Nanobody substitutions against a Planctomycetota cupin domain protein

The target was a cupin domain protein from Planctomycetota, possibly one domain of it: MGEFNLKDFVSFSENDAVLTDLCDSEKVRVNLLCMEEGQTALENTNDQKVVVIVNTGNGYVVTGEGEQGVEEGTLIIFESGEARSLKAKTKLTALVTTILKG

The starting nanobody, numbered sequentially along its chain, was: EVQLVESGGGVVQPGRSLRLSCAASGFPFRHYSMHWVRQAPGKGLEWIGNIQVGGLTEYNPSLKSLVTISRDDSTNTLYLQMNSLRAEDTAIYYCARNKVYGGGRDFSSFYWGKGTLVTVSS

The predicted pose of the binder on its target:
Amino acid sequence: MGEFNLKDFVSFSENDAVLTDLCDSEKVRVNLLCMEEGQTALENTNDQKVVVIVNTGNGYVVTGEGEQGVEEGTLIIFESGEARSLKAKTKLTALVTTILKG
Amino acid sequence: EVQLVESGGGVVQPGRSLRLSCAASGFPFRHYSMHWVRQAPGKGLEWIGNIQVGGLTEYNPSLKSLVTISRDDSTNTLYLQMNSLRAEDTAIYYCARNKVYGGGRDFSSFYWGKGTLVTVSS
């Protein structure tokens, strides 16, 4: 059993968004994503099913269909093959779960 | 850039123990799960196990009783402890990290170390 308090793993970098590996198993990867204002993330995950829940802050999900605002408590599910990225409007943290094909 | 440098390999007698080290640089080590993988002569890659940020470990079931993975985030160092070594444990041992968005046990999604050779021989 793994137990985490997300606030203990929050870390930001001015250069790039920070993804902390909370779980890295054969079928599931769980990351804490921490973004400074203006950073982007998730663009290299288009071939994976990804579930995101915004923990703190505000931002935009960017897809082939445009931009969509997200905030604390927003749950986003990207199916495999959907273009996506996440852009931070404010300092933003999110829990990112990736479903892996074995 | 991501750099992983293994050390501690060499010739060791059967039944002995050996600890390998992997020095990591070029990325924030404490934020990443780390893996050990080996390749015996003439064989494919064999995943040994991983250690995650919270300290959880997973092991290849066939090796679980023989190995222990640990990490020291203050020195950016990954360790592999191997006990009761046998001739079949002769291999090049690699430490590895997943790419930022890659995962699982897909070896093509790893950044690889240089490897260190362990020879178990009388």

All structures and outcomes described here were predicted by a model, and none was measured in an experiment.

Trial 1, His35→Phe in CDR1 with Arg105→Val in CDR3, scored far below the starting design. His35 had hydrogen-bonded to target Asp24, and Arg105 had rested against target Glu26. The variant could not be placed reliably, perhaps because two hydrophobic side chains were poor partners for this acidic stretch.

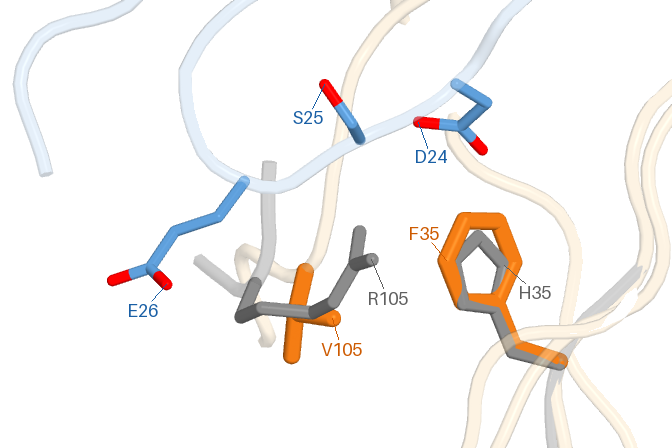
His35→Phe and Arg105→Val overlaid on the earlier pose near target Asp24, Ser25 and Glu26, with old side chains gray, new ones orange and target residues blue. The close-ups each come from a single predicted structure, whose polar contacts are dashed; the text follows the consensus of the predictions, so the two can differ.

Trial 2 paired Gly102→Asp with Arg105→Lys in CDR3 and also scored far below the start. The Gly102 backbone had hydrogen-bonded to target Arg29. Although aspartate might have complemented that arginine and lysine kept the charge facing target Glu26, no dependable binding arrangement emerged to explain the result.

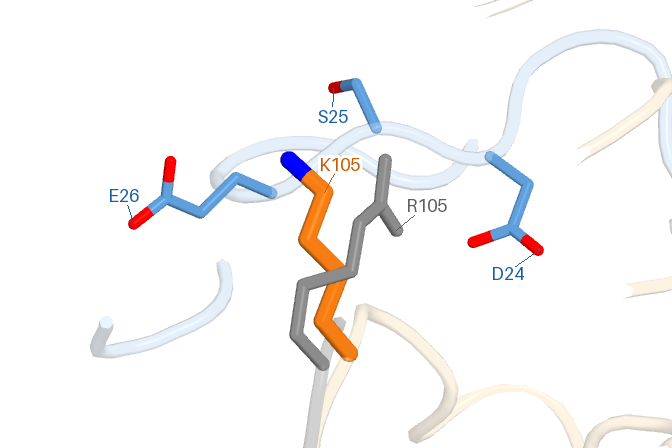
Arg105→Lys overlaid on the earlier pose beside target Asp24, Ser25 and Glu26.

In trial 3, Tyr32→Lys in CDR1 scored above the start and became the incumbent. The tyrosine had only grazed target Leu19 and Asp21, whereas lysine formed a salt bridge with Asp21 and a hydrogen bond to the Leu19 backbone. Neighbouring binder Ser33 gained hydrogen bonds to target Asp21 and Asp24, and binder Asn98 gained one to target Arg29 as binder Lys99 lost its own. The likely benefit was replacing an underused ring with a flexible amine able to reach both a carboxylate and a backbone carbonyl.

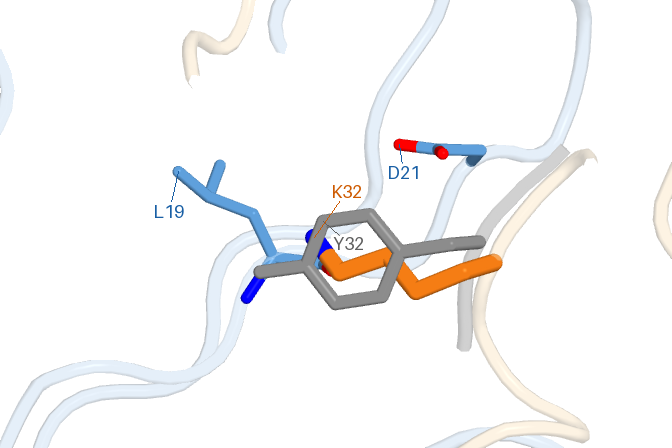
Tyr32→Lys beside target Leu19 and Asp21.

Trial 4 combined Gln52→Arg in CDR2 with Gly104→Ser in CDR3 and scored below the incumbent. Arg52 lay against target Cys23 and Asp24 without glutamine's hydrogen bond to the Asp24 backbone. Ser104 bonded to Asp24 and the backbone of target Ser25, where glycine had made little contact, but binder Ser33 lost its newly gained hydrogen bonds. The added polar contacts may have come at the expense of better ones.

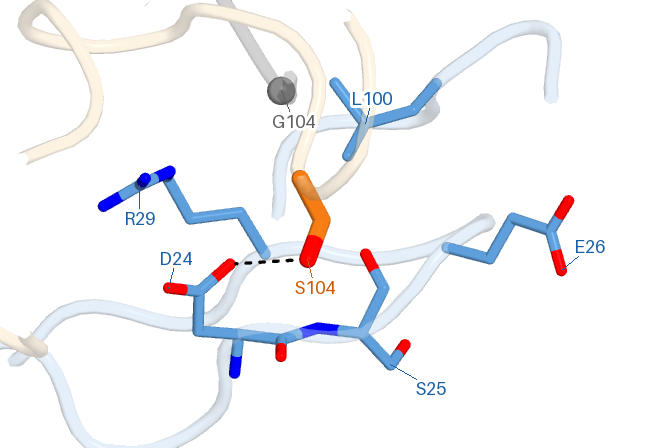
Gly104→Ser among target Asp24, Ser25, Glu26, Arg29 and Leu100.

Val53→Tyr with Gly103→Asp, trial 5, scored far below the incumbent. Val53 in CDR2 had sat against target Phe9 and Asp21, while the Gly103 backbone in CDR3 had bonded to target Gln48. The variant's placement was uncertain, so either an oversized ring or the added negative charge could have been responsible.

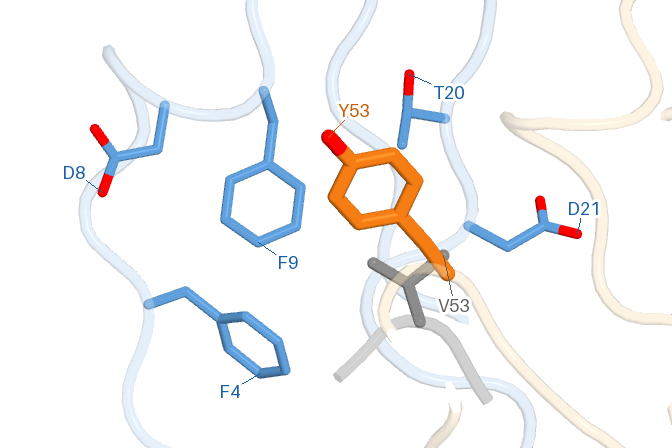
Val53→Tyr near target Phe4, Asp8, Phe9, Thr20 and Asp21.

Trial 6, Gly103→Asn, scored about level with the incumbent and was not kept. Asparagine traded the backbone bond to target Gln48 for contact with target Leu100. Binder Tyr101 gained a hydrogen bond to the backbone of target Leu42, while binder Lys32 lost its salt bridge, so gains and losses may have cancelled.

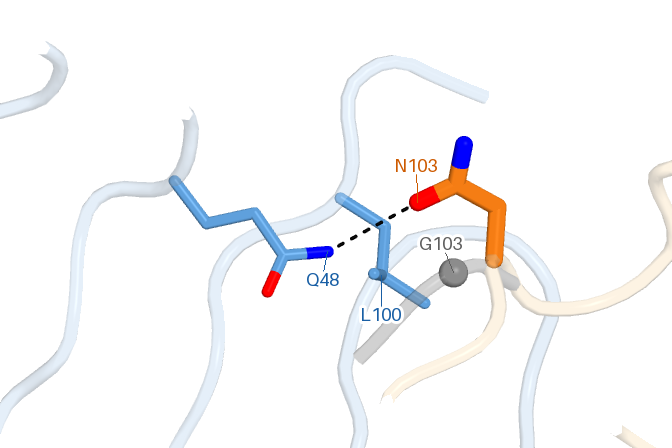
Gly103→Asn with target Gln48 and Leu100.

Trial 7 introduced Ser33→Lys and Tyr101→Leu and scored far below the incumbent. Ser33 had hydrogen-bonded to target Asp21 and Asp24, and Tyr101 in CDR3 had covered target Leu19, Leu42, Val50 and Val96. The model found no convincing complex. Lysine may have been too long for the serine's place despite its complementary charge, and leucine offered less surface than the aromatic ring.

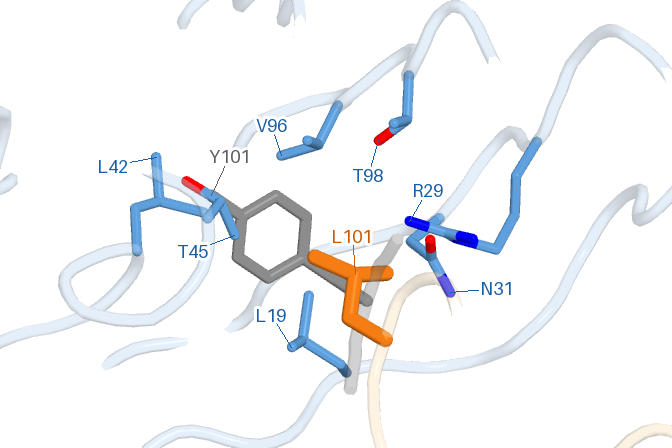
Tyr101→Leu among target Leu19, Arg29, Asn31, Leu42, Thr45 and Val96.

With Gly103→Ser, trial 8 scored much the same as the incumbent, which stayed. Serine gave up the backbone bond to target Gln48 and merely brushed target Arg29, while binder Asn98 and Val100 lost their hydrogen bonds to that arginine. Together with trial 6, this suggested that position 103 tolerated small polar residues without profiting from them.

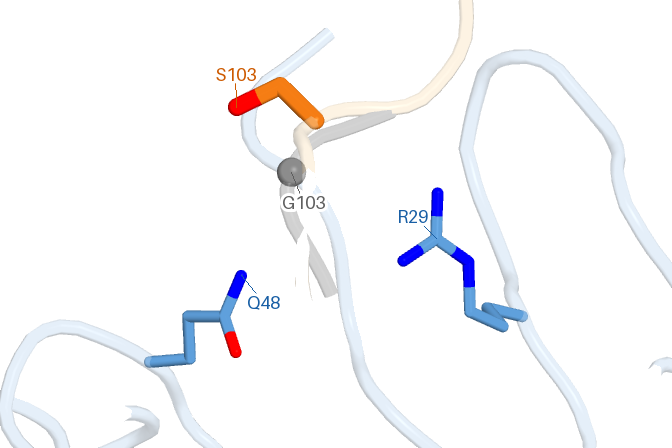
Gly103→Ser near target Arg29 and Gln48.

Trial 9, Gln52→Met with Val53→Ile, scored above the incumbent, and both CDR2 substitutions were carried forward with Lys32. Methionine stayed against target Asp24, though without glutamine's hydrogen bond. Isoleucine retained target Phe9 and Asp21 and also reached target Phe4 and Leu22. One extra carbon plausibly filled this hydrophobic patch better, but neither substitution was tested alone.

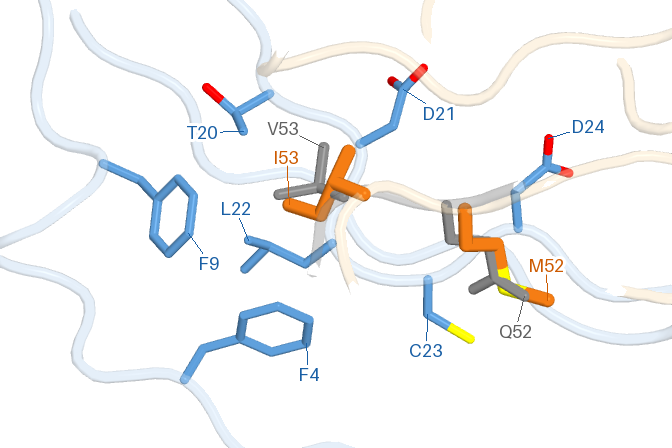
Gln52→Met and Val53→Ile with target Phe4, Phe9, Asp21, Leu22 and Asp24.

Glu58→Lys in CDR2 and Val100→Glu in CDR3 scored on a par with the incumbent in trial 10 and were not retained. Glu58 had touched target Ser25, whereas lysine found no lasting partner. Glu100 leaned on target Leu19 in place of valine's backbone bond to target Arg29. Neither new charge formed a salt bridge, which may explain the indifference.

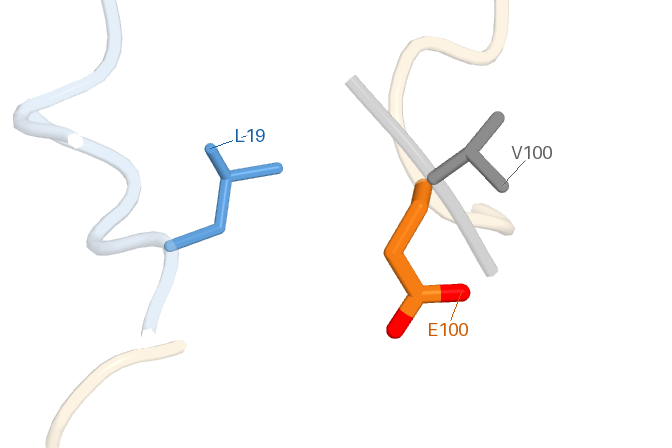
Val100→Glu beside target Leu19.

Trial 11, Gly104→Trp, scored below the incumbent. Glycine had only skimmed target Arg29 and Leu100, and tryptophan spread over target Asp24, Ser25 and Glu26. However, binder Ser33 lost its hydrogen bond to Asp24, and binder Asn98 and Tyr101 lost contact with target Arg29 and Leu19, respectively. As in trial 4, a side chain here seemed to compete with Ser33 around Asp24.

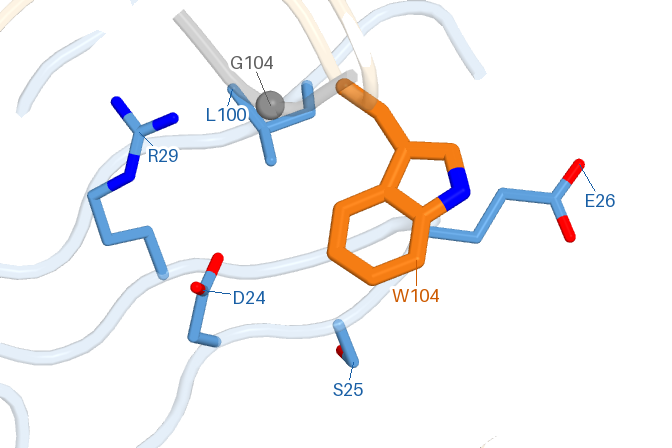
Gly104→Trp among target Asp24, Ser25, Glu26, Arg29 and Leu100.

In trial 12, Tyr101→Leu with Gly104→Ala scored below the incumbent. Leucine kept target Leu19 but exchanged the hydrophobic target residues Leu42, Val50 and Val96 for the more polar Asn31 and Thr45. Alanine made only glancing contacts. Poorer hydrophobic coverage was a plausible cause, though not an isolated one. The steeper fall in trial 7, which shared Leu101, hinted that Lys33 had carried its own cost.

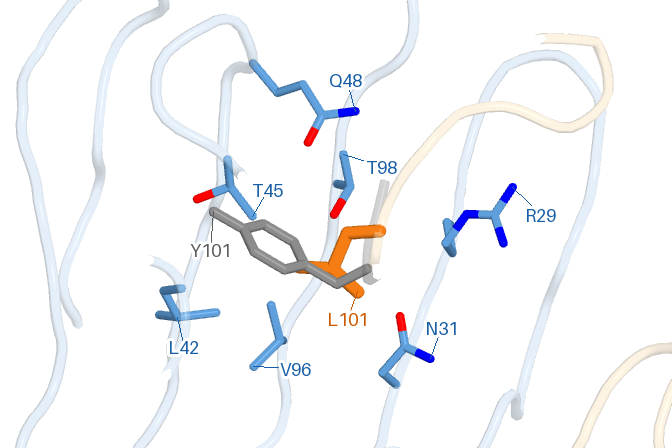
Tyr101→Leu near target Asn31, Leu42, Thr45, Gln48 and Val96.

Trial 13, Ser33→His with Tyr101→Met, scored far below the incumbent. It replaced the small hydroxyl at target Asp21 and Asp24 with a ring, and the ring at target Leu19 and Leu42 with a flexible chain. As in trial 7, changing both positions left no trustworthy model of the complex, consistent with their serving as anchors.

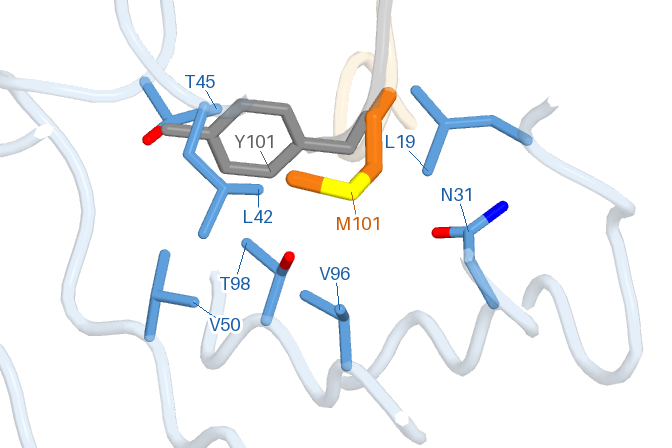
Tyr101→Met among target Leu19, Leu42, Thr45, Val50 and Val96.

Gly103→Met with Arg105→Ser scored far below the incumbent in trial 14. The former contacts with target Gln48 and Glu26 disappeared, and neither new residue engaged the target consistently. Binder Ser33 also lost its hydrogen bond to target Asp24, and binder Met52 its contact there, suggesting that the disturbance spread from CDR3 to the other loops.

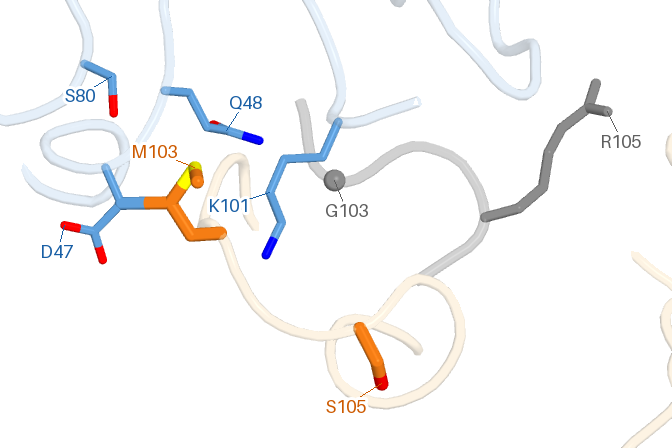
Gly103→Met and Arg105→Ser, with the earlier binder overlaid on the new pose, near target Asp47, Gln48, Ser80 and Lys101.

Trial 15 made the substitutions Gly102→His and Arg105→His and scored far below the incumbent. His102 preserved the backbone bond to target Arg29, but His105, shorter than arginine and mostly uncharged, scarcely reached target Glu26. Binder Ser33 and Asn98 lost packing against target Asp21 and Arg29, respectively. Crowding at 102 and reduced reach at 105 were both possible causes.

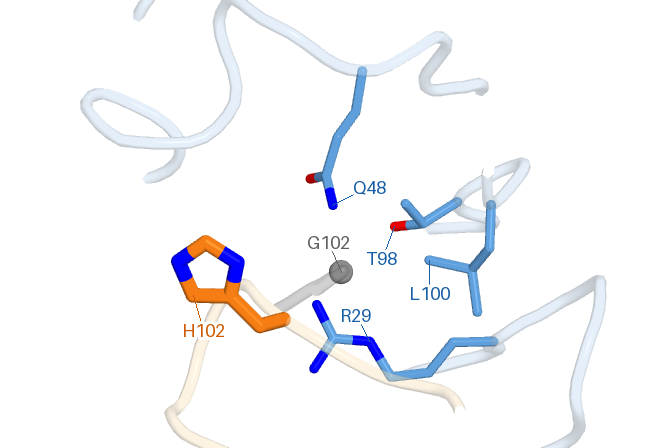
Gly102→His with target Arg29, Gln48, Thr98 and Leu100.

Trial 16, Gly102→Asn with Arg105→Lys, likewise scored far below the incumbent. Asn102 kept the backbone bond to target Arg29, and Lys105 even formed a salt bridge with target Glu26, so the local contacts did not explain the fall. Elsewhere, binder Ser33 and Val100 lost hydrogen bonds to target Asp24 and Arg29, respectively. The loop may have needed glycine's conformational freedom, although Gly102 was never changed without Arg105.

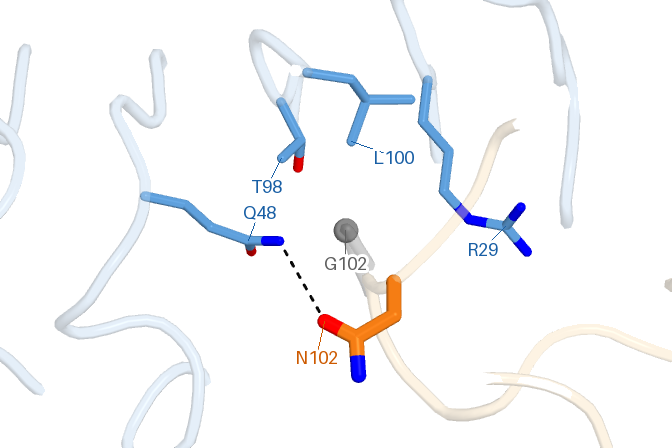
Gly102→Asn with target Arg29, Gln48, Thr98 and Leu100.

In trial 17, Asn98→Pro with Val100→Pro scored above the incumbent and replaced it. Pro98 kept asparagine's contact with target Arg29, while Pro100 lost the backbone bond to that residue and only grazed target Leu19. Binder Tyr101 exchanged target Val50 for Thr45, and the binder's Gly104 backbone bonded to target Asp24 as Gly103 released target Gln48. Because the prolines added little contact themselves, they may have helped by holding CDR3 in a suitable shape. Their separate contributions were unknown.

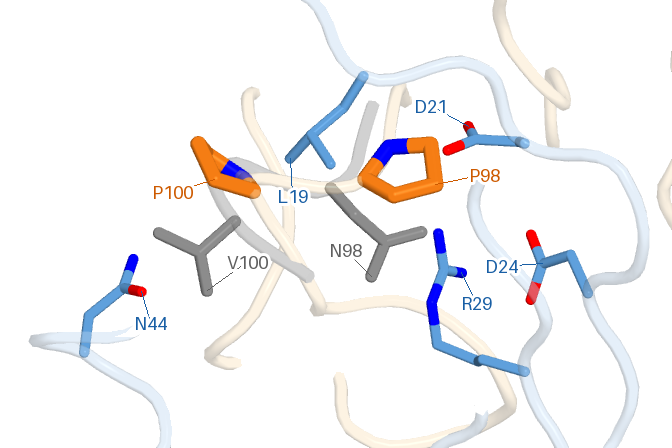
Asn98→Pro and Val100→Pro near target Leu19, Asp21, Asp24, Arg29 and Asn44.

Trial 18, His31→Leu with Lys32→Tyr in CDR1, scored below the incumbent. Leu31 kept the backbone-to-backbone bond with target Asp21 but lost histidine's hydrogen bond to target Thr20 and its contact with target Phe9. Restoring tyrosine removed the salt bridge to Asp21 and left only faint contacts. That agreed with trial 3, although the share due to Leu31 could not be separated.

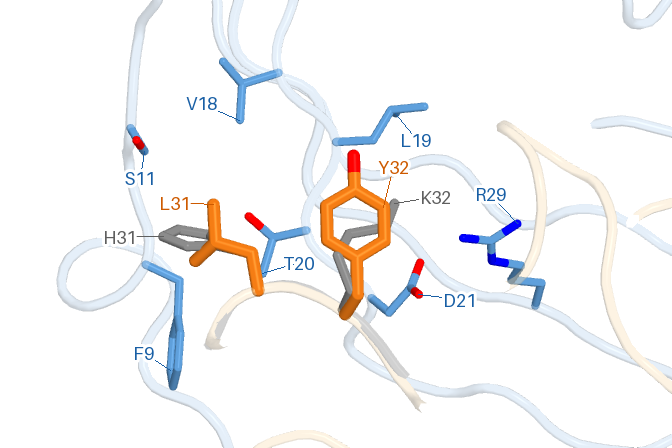
His31→Leu and Lys32→Tyr near target Phe9, Leu19, Thr20, Asp21 and Arg29.

The best design came from trial 17 and carried Tyr32→Lys, Gln52→Met, Val53→Ile, Asn98→Pro and Val100→Pro. It scored far above the start, and its interface was predicted with moderate confidence. Its sequence was: EVQLVESGGGVVQPGRSLRLSCAASGFPFRHKSMHWVRQAPGKGLEWIGNIMIGGLTEYNPSLKSLVTISRDDSTNTLYLQMNSLRAEDTAIYYCARPKPYGGGRDFSSFYWGKGTLVTVSS

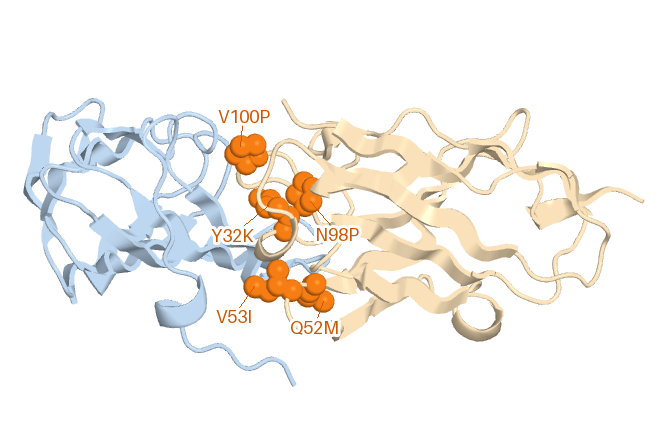
The whole final complex, with the target pale blue, the binder pale orange and side chains that differ from the start as orange spheres.

The predictions favored a binder built around target Asp21 and Asp24. On the binder, that meant a positive Lys32 for Asp21, the only improvement isolated by a single substitution, and a small Ser33 contacting both aspartates. Binder His35 and Asn50 supplied further hydrogen bonds to Asp24, and His31 bonded to target Thr20 and the Asp21 backbone. Two hydrophobic patches completed the site. Target Phe4, Phe9 and Leu22 suited the binder's branched aliphatic Ile53, introduced alongside Met52, while target Leu19, Leu42 and Val96 suited its aromatic Tyr101.

In CDR3, the predictions favored prolines at 98 and 100, glycines at 102 and 104 with backbones bonded to target Arg29 and Asp24, and Arg105 beside target Glu26. Position 103 accepted serine or asparagine without gain. The changes to avoid were larger residues at 33, side chains at 102 or 104, and replacement of Tyr101 or Arg105, although only tryptophan at 104 was tested alone. New contacts at 104 or 105 were not rewarded when the hydrogen bond between binder Ser33 and target Asp24 was lost with them.